# Mutations in a nanobody designed against a Rieske domain protein

The target is a Rieske domain-containing protein from Chloroflexota.

Target sequence: MTEEADFKKVAQVSDIEEGQIVAVEVARELIVLSKLEGEIYAINEMCGHSNGPLADGFIDGDQIECPWHGSRFCLKTGEVTQGPATESVARYAVRVDGDDIFLGPVIG

Starting nanobody, numbered sequentially like the target: QVQLVESGGGLVQVGGSLRLSCVVSGSIDSLGFMGWYRQAPGKRREMVADINSDGDPNYAGSVKGRFTISRDNAKKTSYLQMNNVKPEDTGVYYCRLVSPGSYWGQGTQVTVSS

Backbone model:
């Protein structure tokens, strides 16, 4: 299902602190990387409602809040948890190999 | 130590033109996504235009056909050409860079007068 050829190195684990949000561009996509309890998660950076910059929002628990209209998304799954957005953002496959973070395709 | 400095803002008459520049300085690994955003009085910041590392632009509907984003990677600069400006274009314009991490400029004021 998830194919090795679709993974690309995007960052290093040591460059991301616990609870930090880091935006990266991979191909045409902006993606938010976050570290929660030592694990790396990846979701689309653009809030689906208005293309708001999730990277400039804030984390509350396992949720990220968009600074423009206050929509919230689960960092682990991309699911919308607070409107005005009504649709989830994409979630991406993540592989960590040593200190390297590899980003794969959309998985949810 | 990445810094983004906007310039070119000011007063412009309705229907006129203005060109904004954003110069990136400091050490960066790559010059990635670049964008322009604006904040009108009493409103939240909104996307105006952006351009990815491949040079593909994207525009907010309210500015499509009037504004043009471009980039000069050799000069680490993005440009926003604002034509046929309208009163609703008034606001503080901010540039953005994503080059792992999200970076913003300090903003430049654009005021459209009739």
């Amino acid at each position: 299902m998830t194919e090795e050829a679709d993974f690309k190195k995007v960052a290093q684990v040591s460059d991301i602190e616990e609870g930090q949000i880091v935006a990266v561009e991979v191909a045409r996509e902006l993606i938010v990387l976050s570290k929660l309890e030592g694990e790396i998660y990846a979701i689309n950076e653009m809030c689906g409602h208005s293309n708001g910059p999730l990277a400039d929002g804030f984390i509350d628990g396992d949720q990220i809040e968009c600074p423009w209209h206050g929509s919230r998304f689960c960092l682990k799954t991309g699911e919308v948890t607070q409107g005005p957005a009504t649709e989830s953002v994409a979630r991406y496959a993540v592989r960590v190999d040593g200190d390297d973070i590899f980003l794969g395709p959309v998985i949810g | 130590q990445v810094q983004l400095v906007e310039s070119g803002g000011g007063l412009v008459q309705v229907g006129g033109s203005l060109r904004l520049s954003c110069v990136v300085s400091g050490s960066i690994d790559s010059l990635g996504f670049m964008g322009w955003y604006r904040q009108a009085p009493g409103k939240r910041r909104e996307m105006v235009a952006d351009i990815n590392s491949d040079g593909d632009p994207n525009y907010a509907g309210s500015v499509k056909g009037r504004f043009t984003i471009s980039r000069d990677n050799a000069k680490k600069t993005s440009y926003l050409q604002m034509n046929n400006v309208k009163p609703e274009d008034t606001g503080v314009y901010y540039c953005r860079l994503v080059s792992p991490g999200s970076y913003w400029g300090q903003g430049t004021q654009v005021t459209v007068s009739s």

All structures and effects on binding are computed estimates, and none has been measured.

## Trial 1: V98L

Val98, in the binder's CDR3, rests against target Ala23, Val24 and Leu30. The model says that V98L greatly weakens the interface. The variant cannot be placed reliably on the target. Leucine is also hydrophobic but reaches further, so this patch may have little room to spare.

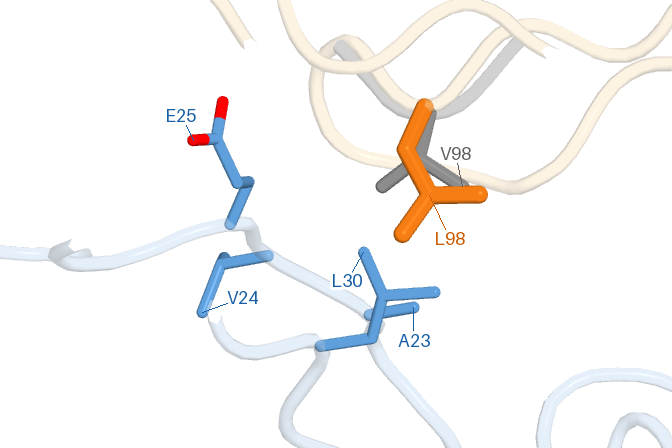
V98L beside target Ala23, Val24, Glu25 and Leu30, with the old side chain gray, the new one orange and target residues blue. Here and below, any dashes link polar atoms that lie close in one sampled model; the discussion ignores those that don't recur across predictions.

## Trial 2: G101F

Gly101, in CDR3, makes a backbone-to-backbone hydrogen bond with target Ala23. With G101F, binding is expected to stay about level with the best design so far. The ring lies against target Gln20 and Val22, the backbone bond passes to binder Pro100, and binder Val98 loses contact with target Val24. These gains and losses may cancel, and glycine stays.

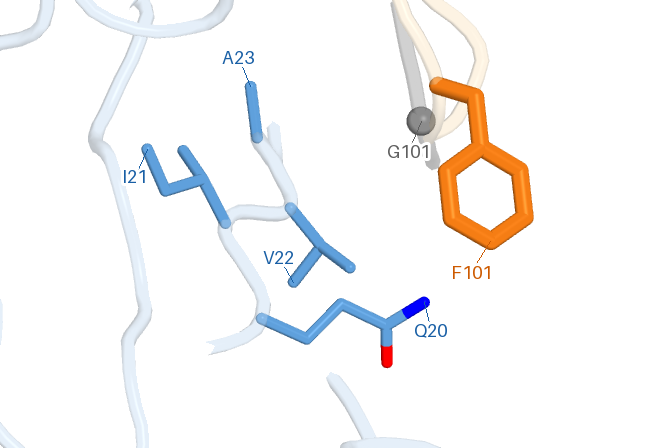
G101F with target Gln20, Ile21, Val22 and Ala23.

## Trial 3: S102F

Ser102, also in CDR3, hydrogen-bonds to target Asp56. S102F appears to impair predicted binding severely. No dependable binding mode emerges, perhaps because a bulky, nonpolar ring replaces a small hydroxyl beside a carboxylate.

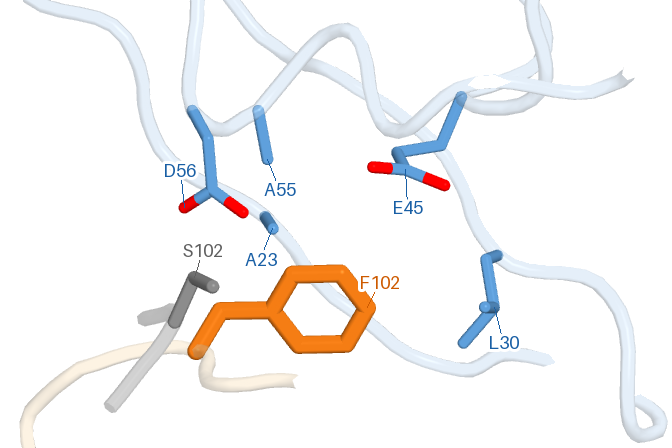
S102F with target Ala23, Leu30, Glu45, Ala55 and Asp56.

## Trial 4: N58H and S102Y

Asn58, in CDR2, has no steady contact with the target, while Ser102 bonds to target Asp56. For this variant, we would expect much weaker binding than for the best design so far. Its position on the target is uncertain. The resemblance to S102F suggests that a ring fits poorly at 102 even with a hydroxyl, although N58H may contribute.

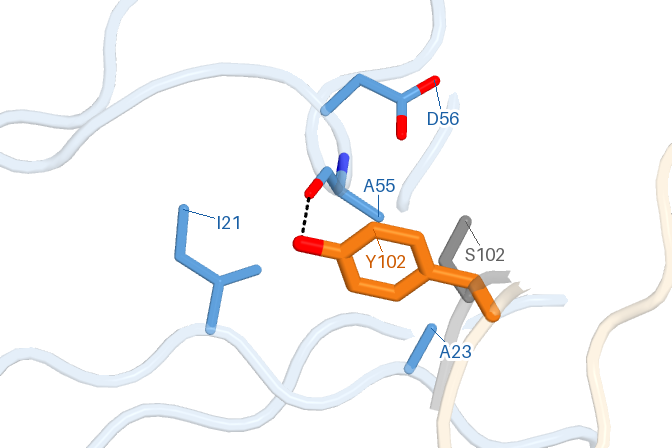
S102Y with target Ile21, Ala23, Ala55 and Asp56.

## Trial 5: P100I and S102D

Pro100, in CDR3, grazes target Ala23 and Val24, and Ser102 is a partner of target Asp56. As far as binding goes, the pair is predicted to be detrimental. The complex is poorly defined. Repulsion between the new aspartate and target Asp56 is plausible, though this trial cannot separate the mutations.

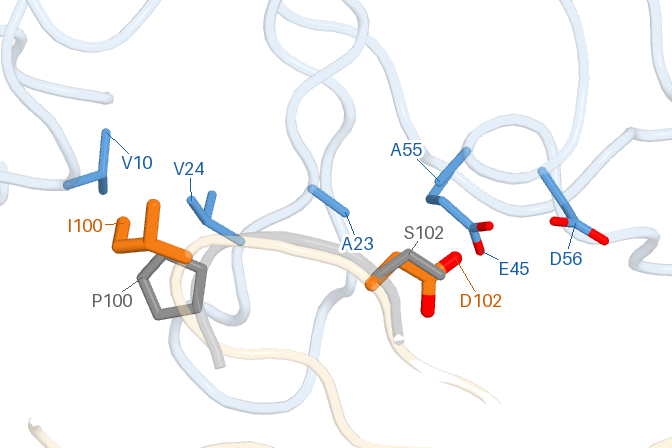
P100I and S102D with target Val10, Ala23, Val24, Glu45, Ala55 and Asp56.

## Trial 6: G101A and S102T

These mutations each add a methyl group, at Gly101, which bonds to target Ala23, and at Ser102, which bonds to target Asp56. Carrying both, the binder is impaired in modelled binding, with no trustworthy placement. Since position 101 accepts phenylalanine, the branched threonine is the likelier cause, although neither mutation is tested alone.

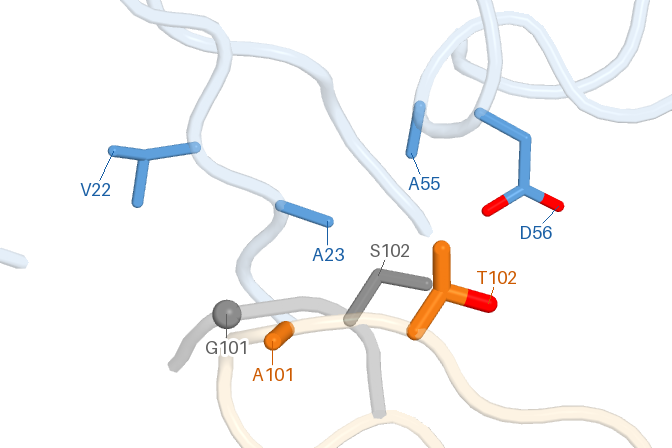
G101A and S102T with target Val22, Ala23, Ala55 and Asp56.

## Trial 7: F33I and N58H

Phe33, in CDR1, lies against target Leu30 and Met46 and makes a backbone hydrogen bond to target Glu25; Asn58 has no regular partner. The model says that the pair weakens the interface. The resulting contacts are uncertain. Isoleucine may cover the hydrophobic patch less well than a flat ring, but the share of N58H is unknown.

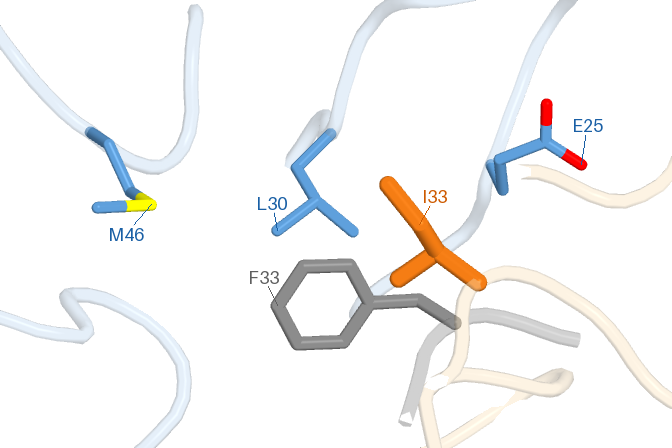
F33I with target Glu25, Leu30 and Met46.

## Trial 8: S53Y

Ser53, in CDR2, hydrogen-bonds to target Glu25 through both backbone and side chain. With S53Y, binding is expected to decrease relative to the best design so far. The variant finds no convincing fit. Tyrosine probably holds its hydroxyl too far out to reproduce serine's short reach to the carboxylate.

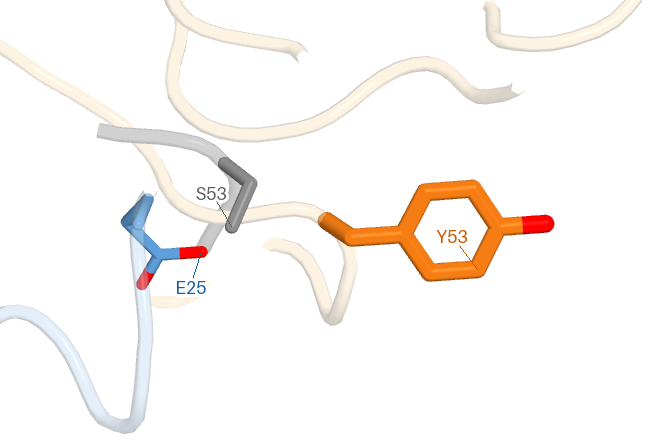
S53Y with target Glu25.

## Trial 9: N58Q

N58Q lengthens CDR2's Asn58, which makes no consistent target contact, by one methylene. It appears to have essentially no effect on predicted binding. The glutamine only brushes target Arg28, probably too lightly to matter, and is not carried forward.

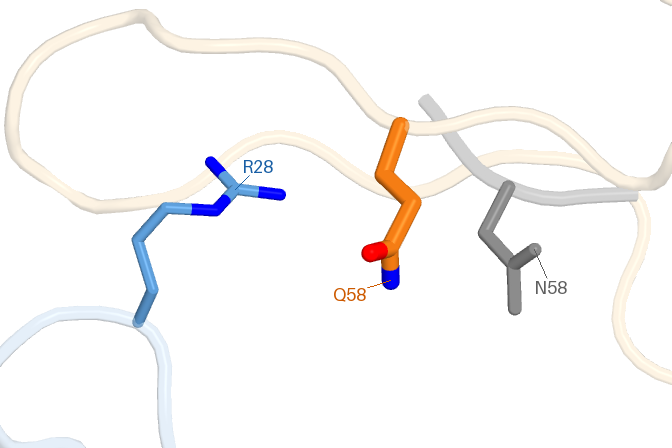
N58Q with target Arg28.

## Trial 10: F33L and G101D

Phe33 contacts target Glu25, Leu30 and Met46, and Gly101 bonds to target Ala23. For this variant, we would expect far weaker binding than for the best design so far. No reliable complex is obtained. Losing the ring at 33 could be responsible, as could adding a negative charge against a largely acidic target.

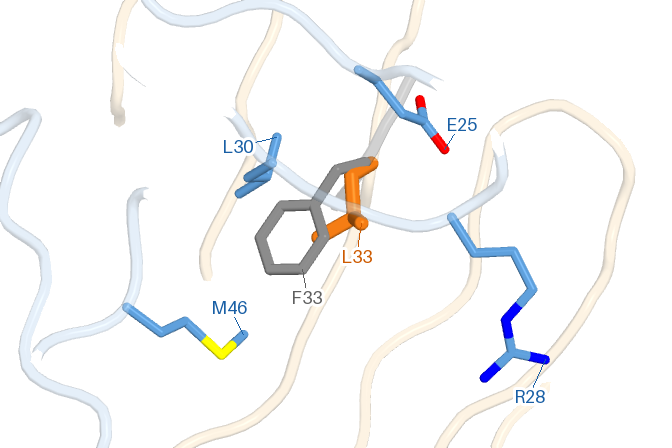
F33L with target Glu25, Arg28, Leu30 and Met46.

## Trial 11: F33Y and N52S

Phe33 covers target Leu30 and Met46 and bonds to target Glu25, while Asn52, in CDR2, leans on target Arg28. For binding, the pair is predicted to be beneficial, and the variant becomes the best design so far. Tyr33 retains the earlier contacts and also presses against target Glu25; Ser52 still meets target Arg28. A ring with a polar tip may suit this border between hydrophobic and charged surface, though N52S could share the credit.

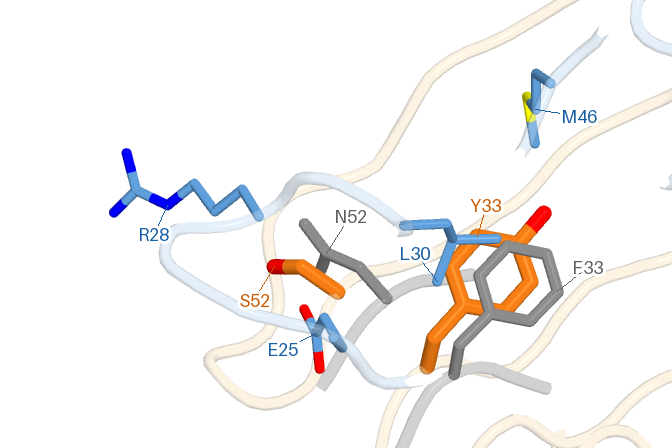
F33Y and N52S with target Glu25, Arg28, Leu30 and Met46.

## Trial 12: D56K and P100S

The binder's own Asp56, in CDR2, forms a salt bridge with target Arg28, and Pro100 skims target Ala23 and Val24. Carrying both mutations, the binder is about unchanged in predicted binding, and neither is kept. Lys56 lies against target Arg28 despite their like charges, Ser100 grazes target Ala23, and binder Arg44 gains contact with target Ser50. The salt bridge may contribute little, or its loss may be offset.

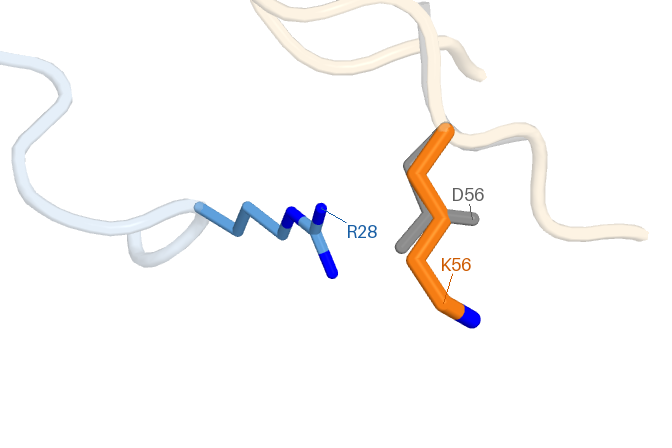
D56K with target Arg28.

## Trial 13: S53A and S102R

Ser53 bonds to target Glu25, while Ser102 now only lightly contacts target Ala23, Ala55 and Asp56. The model says that the pair sharply weakens the interface, leaving the binder's placement unresolved. Alanine lacks the hydroxyl that serves target Glu25, and arginine may be too large for position 102 despite a charge that complements target Asp56. Either could explain the loss.

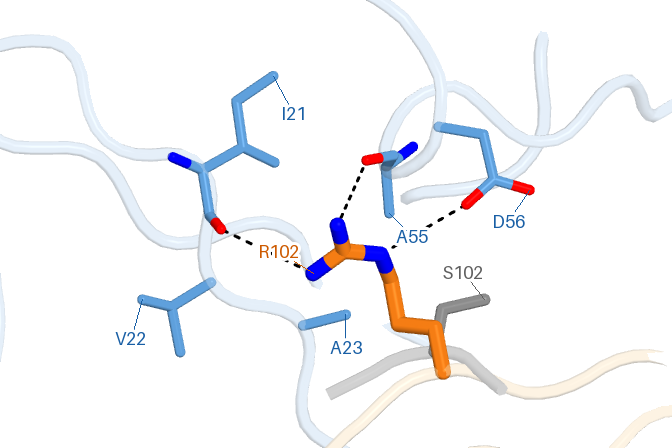
S102R with target Ile21, Val22, Ala23, Ala55 and Asp56.

## Trial 14: S53W and V98E

Ser53 pairs with target Glu25, and Val98 sits on target Ala23, Val24 and Leu30. With both replaced, binding is expected to fall far below that of the best design so far. The new contacts cannot be established. Tryptophan removes a small polar group and glutamate brings charge to a hydrophobic patch, so both are plausible causes.

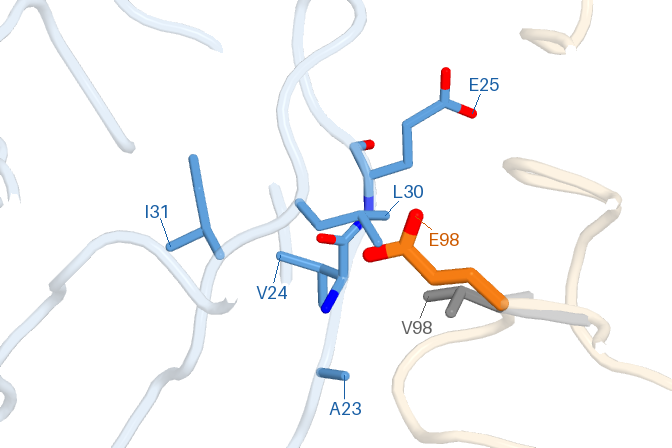
V98E, laid onto the earlier design's pose, with target Ala23, Val24, Glu25, Leu30 and Ile31.

## Trial 15: P100I

Pro100 makes only glancing contact with target Ala23 and Val24. P100I alone appears to leave predicted binding about the same, and is not retained. Isoleucine extends to target Val10 and Val22, but all its contacts remain light. This points to S102D as the likely liability in trial 5, although the background now differs.

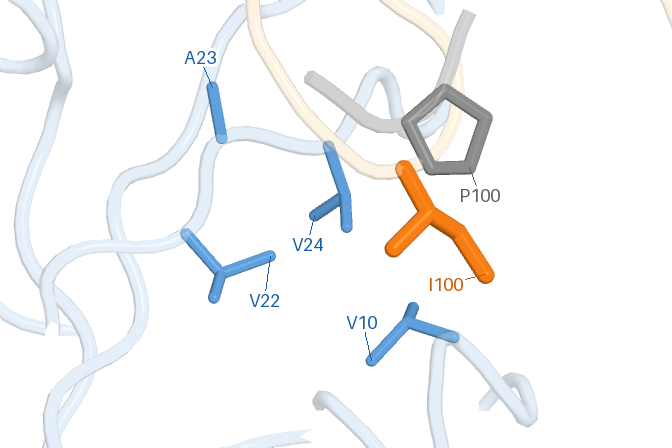
P100I with target Val10, Val22, Ala23 and Val24.

## Trial 16: P100L

The same proline, loosely touching target Ala23 and Val24, becomes leucine. For this variant, we would expect stronger binding than for the best design so far, which it replaces. Leu100 makes a backbone-to-backbone hydrogen bond with target Ala23, while binder Asp54 loses a salt bridge to target Arg28. Branching further from the backbone than isoleucine, leucine may let the loop settle better against the target strand.

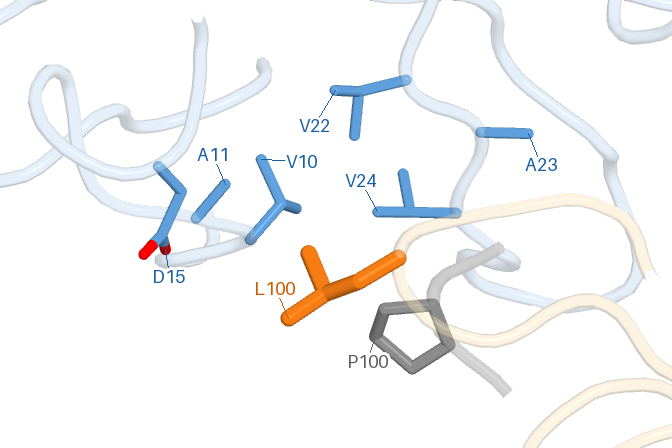
P100L with target Val10, Ala11, Asp15, Val22, Ala23 and Val24.

## Trial 17: G32A and S52G

Gly32, in CDR1, grazes target Glu25, and Ser52 rests on target Arg28. For binding, the pair is predicted to be detrimental. Ala32 and Gly52 both touch target Glu25 lightly, position 52 no longer meets target Arg28, and binder Arg44 gains contact with target Ser50. The lost arginine contact or a more flexible CDR2 may be the cost, though G32A cannot be excluded.

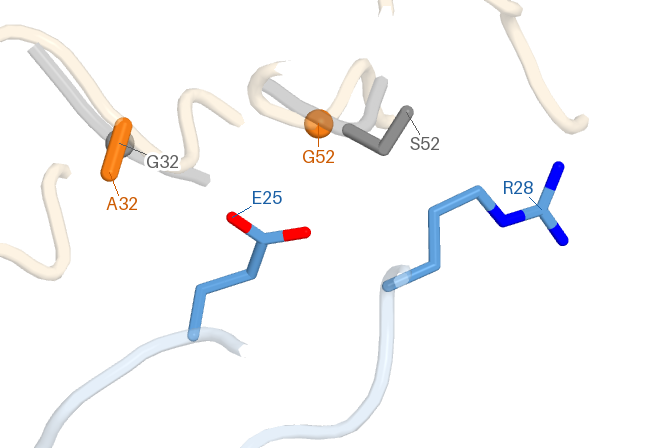
G32A and S52G with target Glu25 and Arg28.

## Trial 18: N58G and G101H

Asn58 now brushes target Arg28, and Gly101 has its backbone bond to target Ala23. Carrying both mutations, the binder is improved in predicted binding and becomes the best design so far.

Gly58 remains marginal, and His101 gives up the bond for light contact with target Gln20, Ile21 and Ala23. Elsewhere, binder Tyr33 and Asp50 gain contact with target Arg28 and binder Leu100 with target Asp15, while binder Val98 loses target Val24. The benefit may come from this wider resettling and cannot be assigned to either mutation.

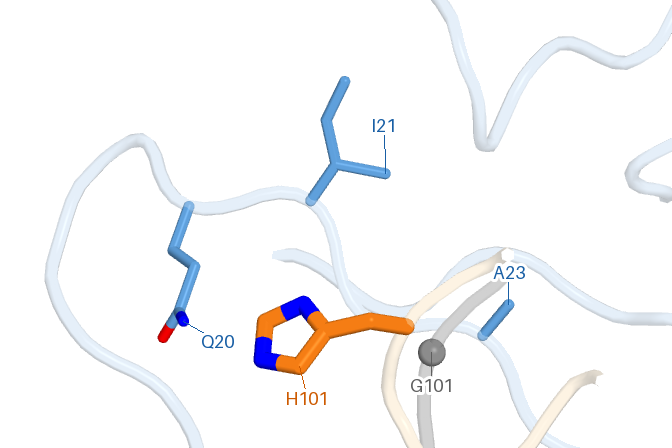
G101H with target Gln20, Ile21 and Ala23.

## Trial 19: V98Y

Val98 now lies against target Ala23 and Leu30. The model says that V98Y greatly weakens the interface. Tyrosine keeps those contacts, reaches target Ala55 and hydrogen-bonds to the backbone of target Ala23. However, binder Tyr33 loses its packing with target Glu25 and Arg28, and binder Leu100 loses target Asp15. The larger side chain probably pushes neighbouring contacts apart.

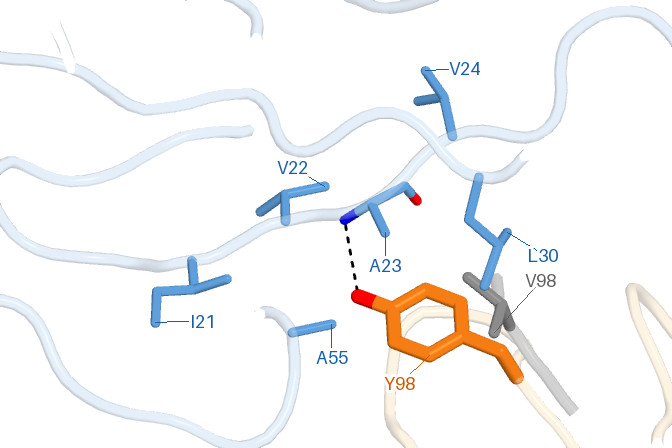
V98Y with target Ile21, Val22, Ala23, Val24, Leu30 and Ala55.

## The design with F33Y, N52S, N58G, P100L and G101H

The best design overall comes from trial 18. Its interface is confidently modelled, and it is predicted to bind far better than the starting nanobody.

Final sequence: QVQLVESGGGLVQVGGSLRLSCVVSGSIDSLGYMGWYRQAPGKRREMVADISSDGDPGYAGSVKGRFTISRDNAKKTSYLQMNNVKPEDTGVYYCRLVSLHSYWGQGTQVTVSS

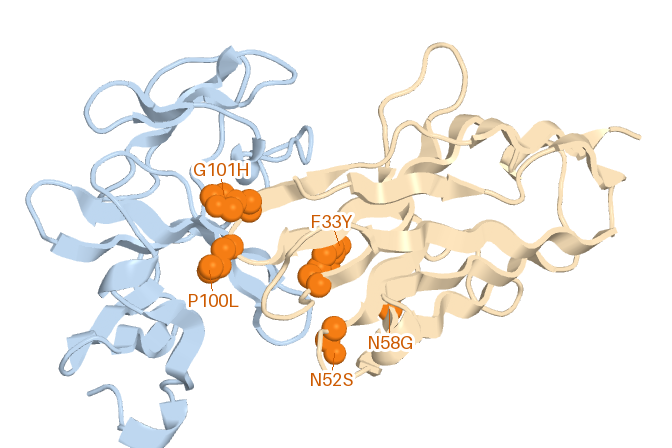
The final complex, with the target pale blue, the binder pale orange and side chains that differ from the start as orange spheres.

## What the predictions favor against this target

Along the target strand around Ala23, the predictions favor a compact hydrophobic residue at binder position 98, where valine meets target Ala23 and Leu30. They favor leucine at 100, which bonds to the backbone of target Ala23 and contacts target Asp15 and Val22. Position 101 can accommodate a ring.

Around target Glu25, Arg28 and Leu30, they favor an aromatic residue at 33, with tyrosine in the best design, and serine at 53 to bond with target Glu25. Binder Asp50 and Asp56 form salt bridges with target Arg28, though the latter appears replaceable.

At the target's acidic Glu45 and Asp56, they favor a small hydrogen-bond donor, serine, at binder position 102. Binder Arg96 forms salt bridges with both acids, and binder Trp104 bonds to target Asp56 and rests on target Pro53. Binder Arg44 and Arg45 contact target Ser50 and Trp68, respectively. These arginines and the tryptophan are never mutated, so their importance is inferred from contacts alone.

The clearest thing to avoid is added bulk at binder positions 53, 98 and 102. Charge at 98 or 102, an aliphatic residue at 33 and glycine at 52 are also disfavored, although that evidence comes only from paired mutations.